Mutating a minibinder against a Streptomyces phosphopantetheinyl transferase

The target is a Streptomyces protein containing a 4'-phosphopantetheinyl transferase domain, and the sequence used here may cover only one domain. Its binding site is mostly helical, with aromatic and aliphatic side chains lying among charged ones, notably arginines.

Target sequence: MEVRRFRLDLPSPEVESLAGLLDVRERARLETLRSADHRRRFTVAHARARQVLGERLGLPPVRVRFRFGPHGKPGLDGDAETRRLHFSLTHSGELAVVALSLGREVGVDVERLDPSRDPVRFAARWFPPDESAWVAGVAAPDRLRGCLRLWTRKEACVKATGGRLVQGLALPVGTAPRPRTVDGPPGFPGPWTVMDLPAGPAHVGAVALEGARPFRLLERSTG

Starting minibinder, 64 residues: MPEMLSDAQFRTSSELLEDIIEFFNFDYSKENPEIKRLGTSGDPEDKRLGNEKLHDAFQAFRDR

The two are predicted to dock like this:
Amino acid sequence: MEVRRFRLDLPSPEVESLAGLLDVRERARLETLRSADHRRRFTVAHARARQVLGERLGLPPVRVRFRFGPHGKPGLDGDAETRRLHFSLTHSGELAVVALSLGREVGVDVERLDPSRDPVRFAARWFPPDESAWVAGVAAPDRLRGCLRLWTRKEACVKATGGRLVQGLALPVGTAPRPRTVDGPPGFPGPWTVMDLPAGPAHVGAVALEGARPFRLLERSTG
Amino acid sequence: MPEMLSDAQFRTSSELLEDIIEFFNFDYSKENPEIKRLGTSGDPEDKRLGNEKLHDAFQAFRDR
């Protein structure tokens, strides 16, 4: 499975050029965002995702077509070979990531470290009790990173299932730093293989693939 | 009828959206104040509309 990383802070002329790649649905979502910076970052992230997918499919980015799951998870629309290519897009702050997988559903999540956040309060309200206790027990300088490691693992799994956000918060993902199989509660799709994604000093990330089979993370230059 | 969250599930989802906005400094949807208003209304139709808007906001958040 492959990941591509992009910087989102681009000069305005380049952002406007990339905006031409977005479809009607993406433009409607763009209009729901209040912040100009968030609108610019959304534009770059989604345009870059279309470029990556178009490159992989041999199509112009504007010709990439999507279909959507019951809760809005995007997938590729097209013939059977096209639909075997699974993808997930995430962005936080200045970083975007596109994950690509053949034959297995995929989810990816990244989060920027913002020291104004309160990881103990957030985990206490939403995480399973053992994970919440673990976050509270991490040394203070590392608590936010620890909390976001758990959060990104949960989000990667839920994104891979196409499920609702609330299903992931209670999902036990474990605290160890190595790849693991995640089984959810009865009725939750699974199993998933989850790996922490190296995302640089300012971010935390995770990726999840359908099934229990181990996988390798391949990083590719954006060229 | 569209599927509706129970009152407990709806409050939990609305609280989650508010916590996600605060914790992640997520750009407020233009509809976040309206979602909160509808969710605290005593009118069942307002709660139904609030639930639909909340679902749309979750979708936007997930693909941020």

In the binder's first helix, L16, F23 and F24 rest against a hydrophobic surface that includes target F122, W126, L148, W151 and L165. Binder E15, D19 and E22 form salt bridges with the basic patch of target R121 and R125. At the binder's C-terminus, R62 hydrogen-bonds to the backbone of target G163, while D63 and R64 pair with target R29 and E111, respectively.

Each candidate is made from the running best, initially the starting design, and compared with it. All structures and binding effects are computed estimates that experiments would have to confirm.

1. The candidate with F23->W, D27->E and S29->T scores far below the starting design. Binder F23 originally lies among target P119, F122, L144 and L148, while loop residues D27 and S29 only graze target R34. Tryptophan may be too bulky for the phenylalanine's place, but the candidate cannot be placed reliably on the target, so this remains an inference.

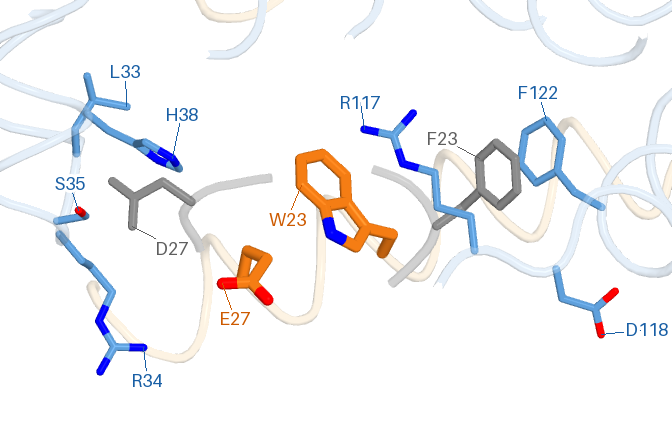
F23->W and D27->E are overlaid on the earlier pose near target R34, H38, R117 and F122, with old side chains gray, new ones orange and target residues blue. These views use one predicted model apiece and draw its polar contacts as dashes; the description keeps to bonds found in a majority of the models.

2. For D19->N with F24->I, the predicted effect is negative. Binder D19 normally bridges target R121 and R125, and F24 leans on target L148 and W151. Asparagine removes the charge and isoleucine the aromatic ring. Either loss could matter, and there is no dependable model of the new contacts.

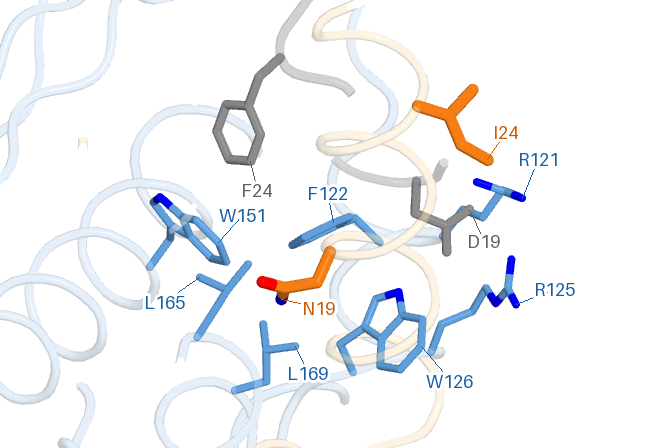
F24->I and D19->N are overlaid on the earlier pose near target R121, R125, W126 and W151.

3. Combining L16->V, F24->R and D27->G ranks lower than the running best. The binding geometry is uncertain. Valine may fall short of target W126, L165, V166 and L169, which binder L16 reaches, while arginine brings charge to a largely hydrophobic contact and glycine may loosen the loop.

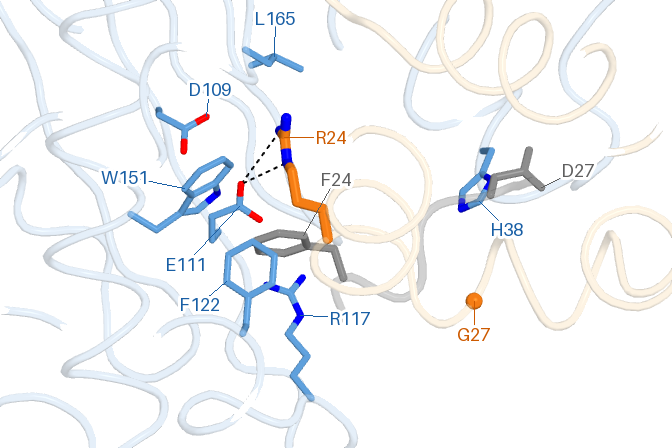
F24->R and D27->G are shown with target H38, E111, R117 and W151.

4. With D19->M, D27->Q and D63->Q, the candidate scores below the running best. All three mutations remove a negative charge, including those that pair binder D19 with target R121 and R125 and binder D63 with target R29. No reliable complex emerges, but a poorer match to these arginines is a plausible cause.

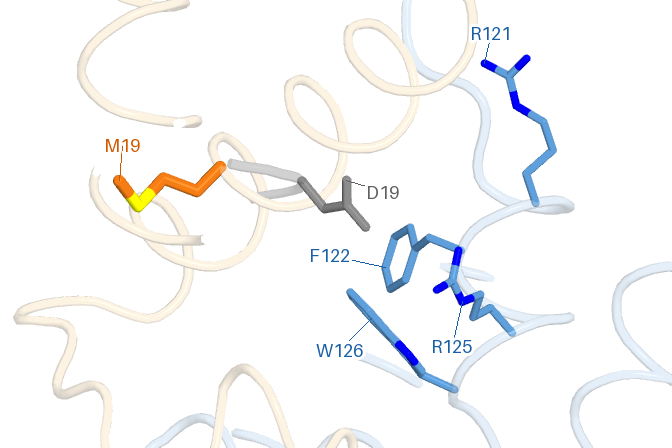
D19->M is shown with target R121, F122, R125 and W126.

5. The pair S29->R and R62->L has a negative predicted effect. Binder R62 lies against target K159 and hydrogen-bonds to the G163 backbone, a bond that a leucine side chain cannot make. The new arginine at binder position 29 could also be repelled by target R34. The placement is too uncertain to check either idea.

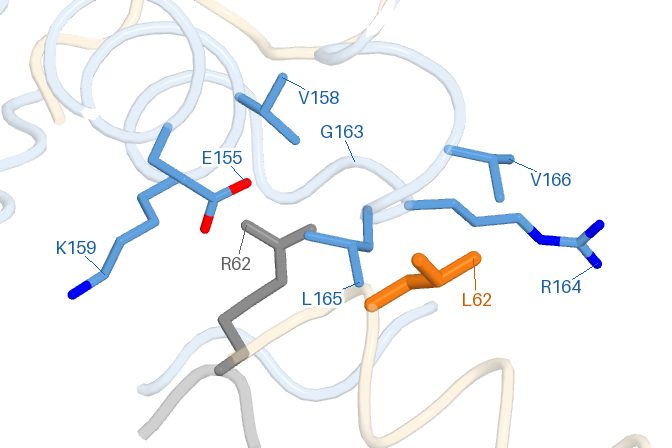
R62->L is overlaid on the earlier pose near target E155, K159, G163 and L165.

6. Pairing E52->R with R62->L ranks lower than the running best. Binder E52 has no lasting contact with the target, and the new contacts are unresolved. Suspicion falls on leucine 62 because candidate 5 shares it, although it is not tested alone.

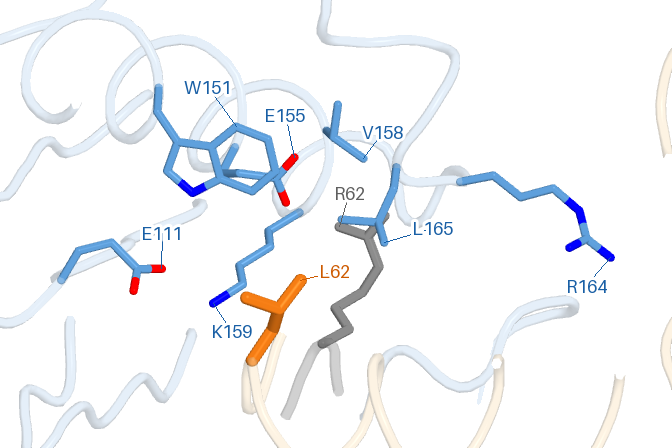
R62->L is shown with target W151, E155, K159 and L165.

7. The predicted effect of D27->V with F61->D is strongly negative. In the starting model, binder D27 only brushes target R34 and F61 makes no persistent contact, so the old contacts do not explain the drop. The candidate has no trustworthy placement. One possibility is that aspartate, a poor helix former, unsettles the third helix.

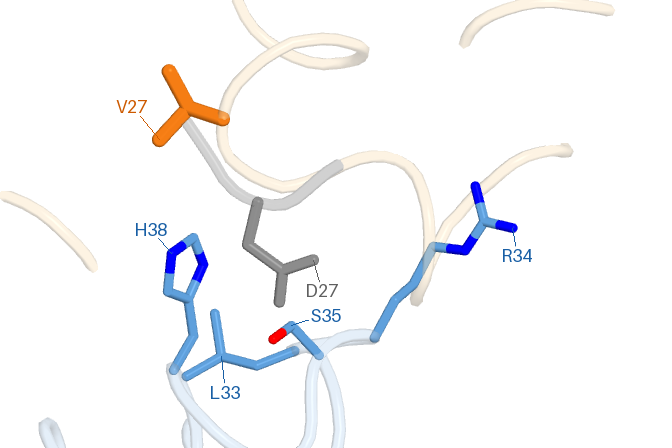
D27->V is overlaid on the earlier pose near target L33, R34, S35 and H38.

8. A candidate carrying D27->N and R62->W ranks far lower than the running best. Its arrangement on the target is unclear. Asparagine removes a negative charge near target R34, and a rigid, bulky tryptophan may not fit where binder R62 meets target K159 and G163.

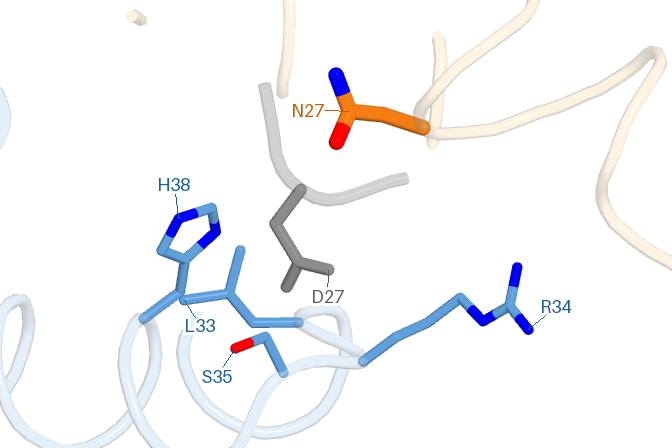
D27->N is overlaid on the earlier pose beside target L33, R34, S35 and H38.

9. Together, E22->D and F24->W score far below the running best. Both mutations keep the chemical class but alter the size. Aspartate may not reach target R121 as binder E22 does, and tryptophan may crowd target L148 and W151. Without a credible bound model, neither cause is established.

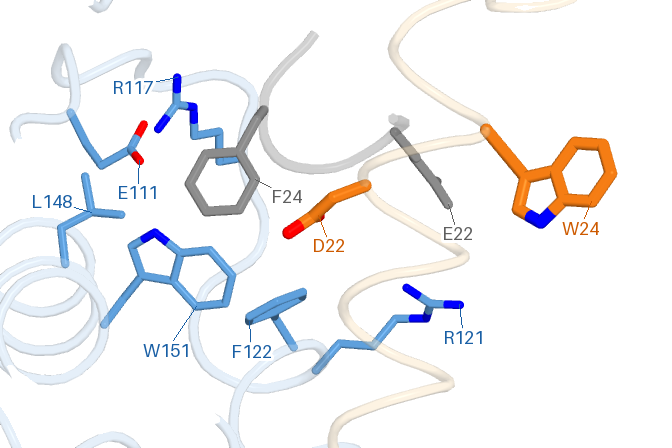
F24->W and E22->D are overlaid on the earlier pose near target E111, R121, L148 and W151.

10. The candidate with P33->A, H55->D and Q59->N scores far above the starting design and becomes the running best, so all three mutations carry forward. Binder D55 forms a salt bridge with target R164, where histidine had no stable partner. N59 gives up the glutamine's hydrogen bond to the target G72 backbone and only skims target R29 and H71. A33 makes no steady contact, though replacing proline may stabilize the second helix. Elsewhere, binder E31 gains a salt bridge with target R34, and binder F58 leaves target L165. The added charge pairs suit an arginine-rich site, but no single mutation can take the credit.

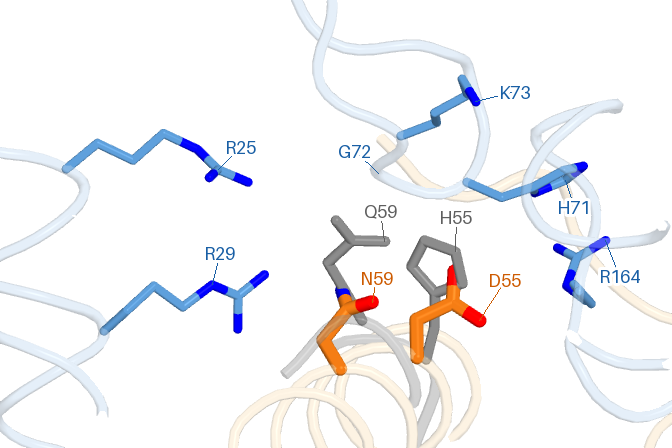
Q59->N and H55->D are shown with target R29, H71, G72 and R164.

11. Introducing T12->E and R62->F has a roughly neutral predicted effect, and neither is kept. In the running best, binder R62 pairs with target E155 and touches L165. Phenylalanine loses the salt bridge but lies against target E155, K159 and L165. Binder E12 retains the contact with target W126 and adds V166. Meanwhile, binder F58 replaces I20 and F61 against target L165, and binder D19 loses its bridge to target R121. The gains and losses may simply cancel.

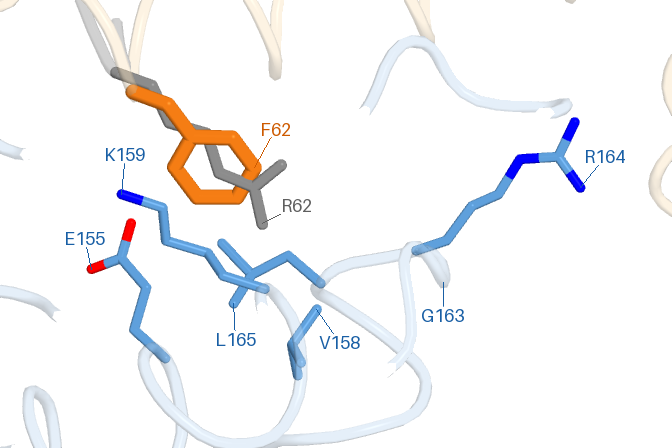
R62->F is shown with target E155, V158, K159 and L165.

12. With D19->F and D27->E, the candidate ranks far lower than the running best. Binder F19 still touches target R121, F122, R125 and W126, but loses both salt bridges and the hydrogen bond to W126. Binder D27 pairs with target R34 in the running best, whereas E27 exchanges that bridge for hydrogen bonds to target H38 and the R34 and S35 backbone. Packing and new hydrogen bonds apparently do not make up for the lost charge pairs.

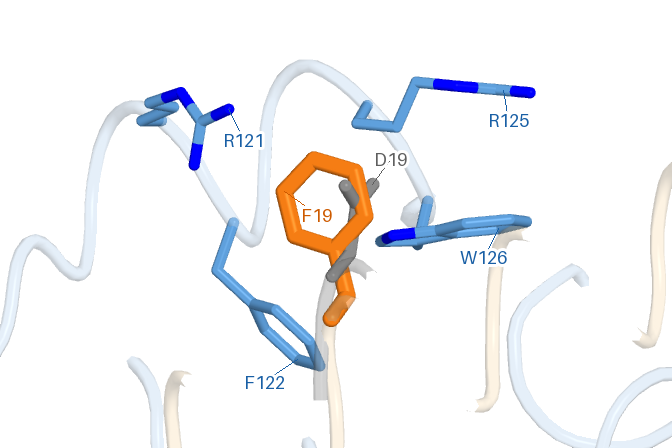
D19->F is shown with target R121, F122, R125 and W126.

13. The combination D19->L, F24->R and R64->A has a strongly negative predicted effect. Binder L19 touches target F122 and W126 but has none of the aspartate's polar bonds. R24 gains a salt bridge with target E111 and loses contact with W151, while A64 gives up its own bridge to E111 and rests on target H38. The binder thus only changes which residue pairs with E111, which probably cannot offset the other losses.

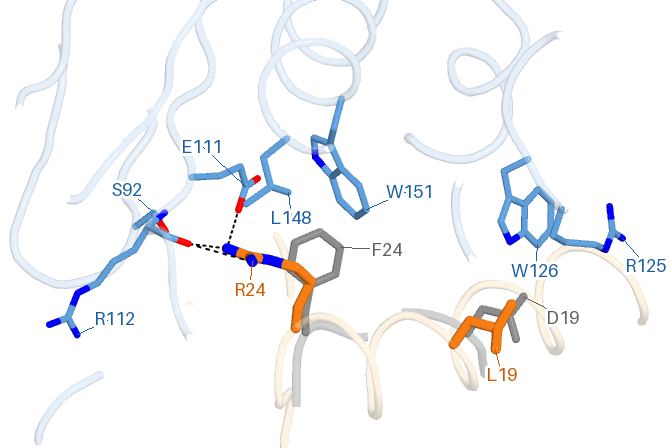
F24->R and D19->L are shown with target E111, R125, W126 and W151.

14. A candidate with I20->L, D55->G and D56->E scores about level with the running best and is not carried forward. Binder L20 keeps the isoleucine's contacts with target W151 and L165 and adds F122. Position 56 has no steady partner before or after. G55 loses the salt bridge to target R164, suggesting that this bridge is either dispensable or offset by the other changes.

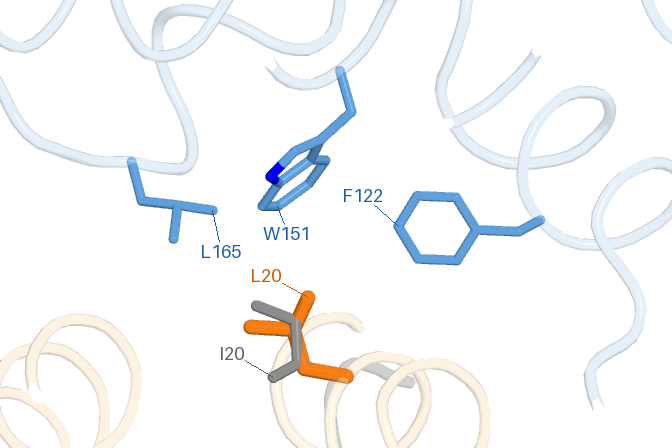
I20->L is shown with target F122, W151 and L165.

15. The set E3->K, F61->Y and R62->E ranks far lower than the running best. Binder F61 sits against target W151 and L165, whereas Y61 leaves W151 and reaches the target loop from H71 to P74. Reversing the charge at binder position 62 replaces the bridge to target E155 with one to R25, and K3 loses a faint contact with target R164. Binder D27 also loses its bridge to target R34. The end of the third helix appears to shift into a less favorable position.

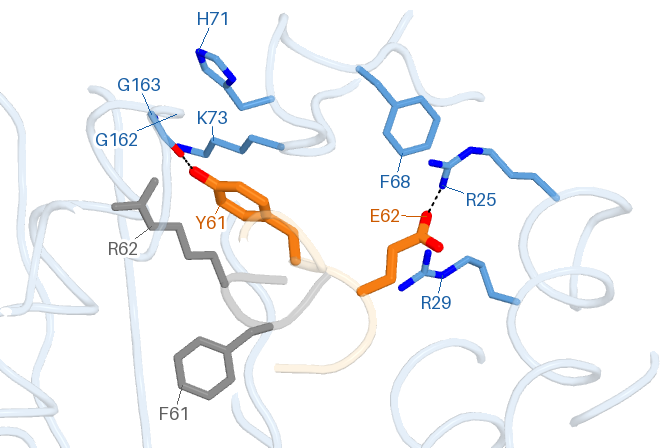
F61->Y and R62->E are shown near target R25, H71, K73 and G163, with the earlier binder superimposed on the candidate.

16. For E3->D, D19->Y and F24->D, the predicted effect is strongly negative. The binder docks differently, and neither D3 nor Y19 holds a steady contact. D24 abandons target L148 and W151 to bond with target R125 and W126, former partners of binder D19. This suggests that the patch attracts a carboxylate even when the original arrangement is lost.

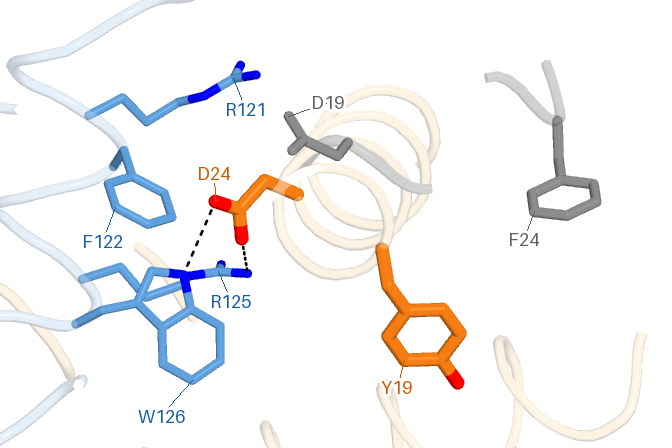
F24->D and D19->Y are shown near target R121, F122, R125 and W126, with the earlier binder superimposed on the candidate.

17. With T12->R and S13->A, the candidate scores above the running best and replaces it. Binder R12 keeps the contact with target W126 and adds a hydrogen bond to the R125 backbone, despite approaching that residue's positive charge. A13 loses a marginal contact with target V166, which binder F58 now meets. The new bond may help, as may the greater helix propensity of both new residues, but their contributions cannot be separated.

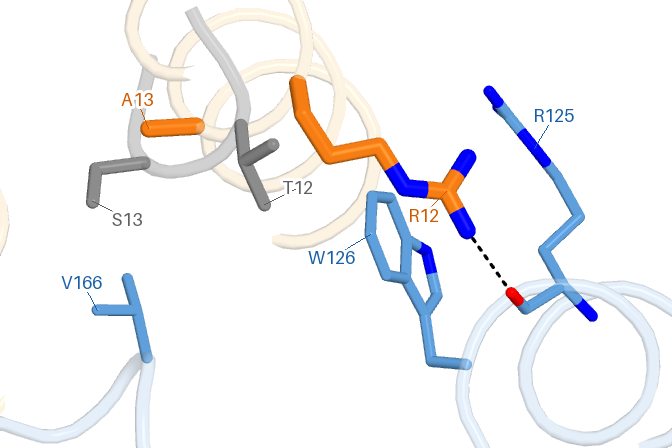
T12->R and S13->A are shown with target R125, W126 and V166.

Candidate 17 is the overall best. It carries T12->R, S13->A, P33->A, H55->D and Q59->N, ranks far higher than the starting design, and has a confidently predicted interface.

Final sequence: MPEMLSDAQFRRASELLEDIIEFFNFDYSKENAEIKRLGTSGDPEDKRLGNEKLDDAFNAFRDR

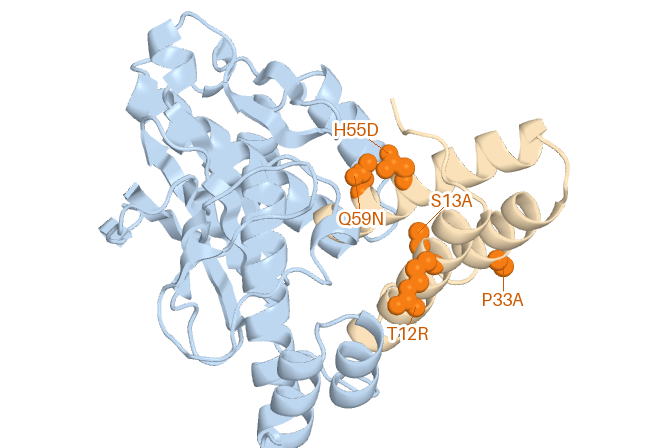
The whole final complex is shown with the target pale blue, the binder pale orange and the side chains that differ from the start as orange spheres.

Against this target, the predictions favor a hydrophobic binder face bordered by complementary charges. Aliphatic L16 and I20 and aromatic F23 and F24 cover the surface around target F122, W126, L148 and W151, while binder F58 and F61 add packing at target V166 and L165. Binder E15 and D19 supply carboxylates to the patch of target R121 and R125. Further acids pair with other target arginines: D27 and E31 with R34, D63 with R29, and the apparently less essential D55 with R164. Binder R62 and R64 meet target E155 and E111. Arginine at binder position 12, alanine at 13 and 33, and asparagine at 59 are favored in the combinations tested.

The predictions argue most consistently against removing the carboxylate at binder position 19 or replacing phenylalanine at 24, since every such candidate ranks lower, although each also carries other mutations. With the same caution, they disfavor tryptophan at 23, aspartate or tyrosine at 61, and leucine, tryptophan or glutamate at 62. Leucine at 20 and phenylalanine at 62 appear tolerated. The favored approach is to preserve the first helix's central packing and charge pairs while varying the residues around them.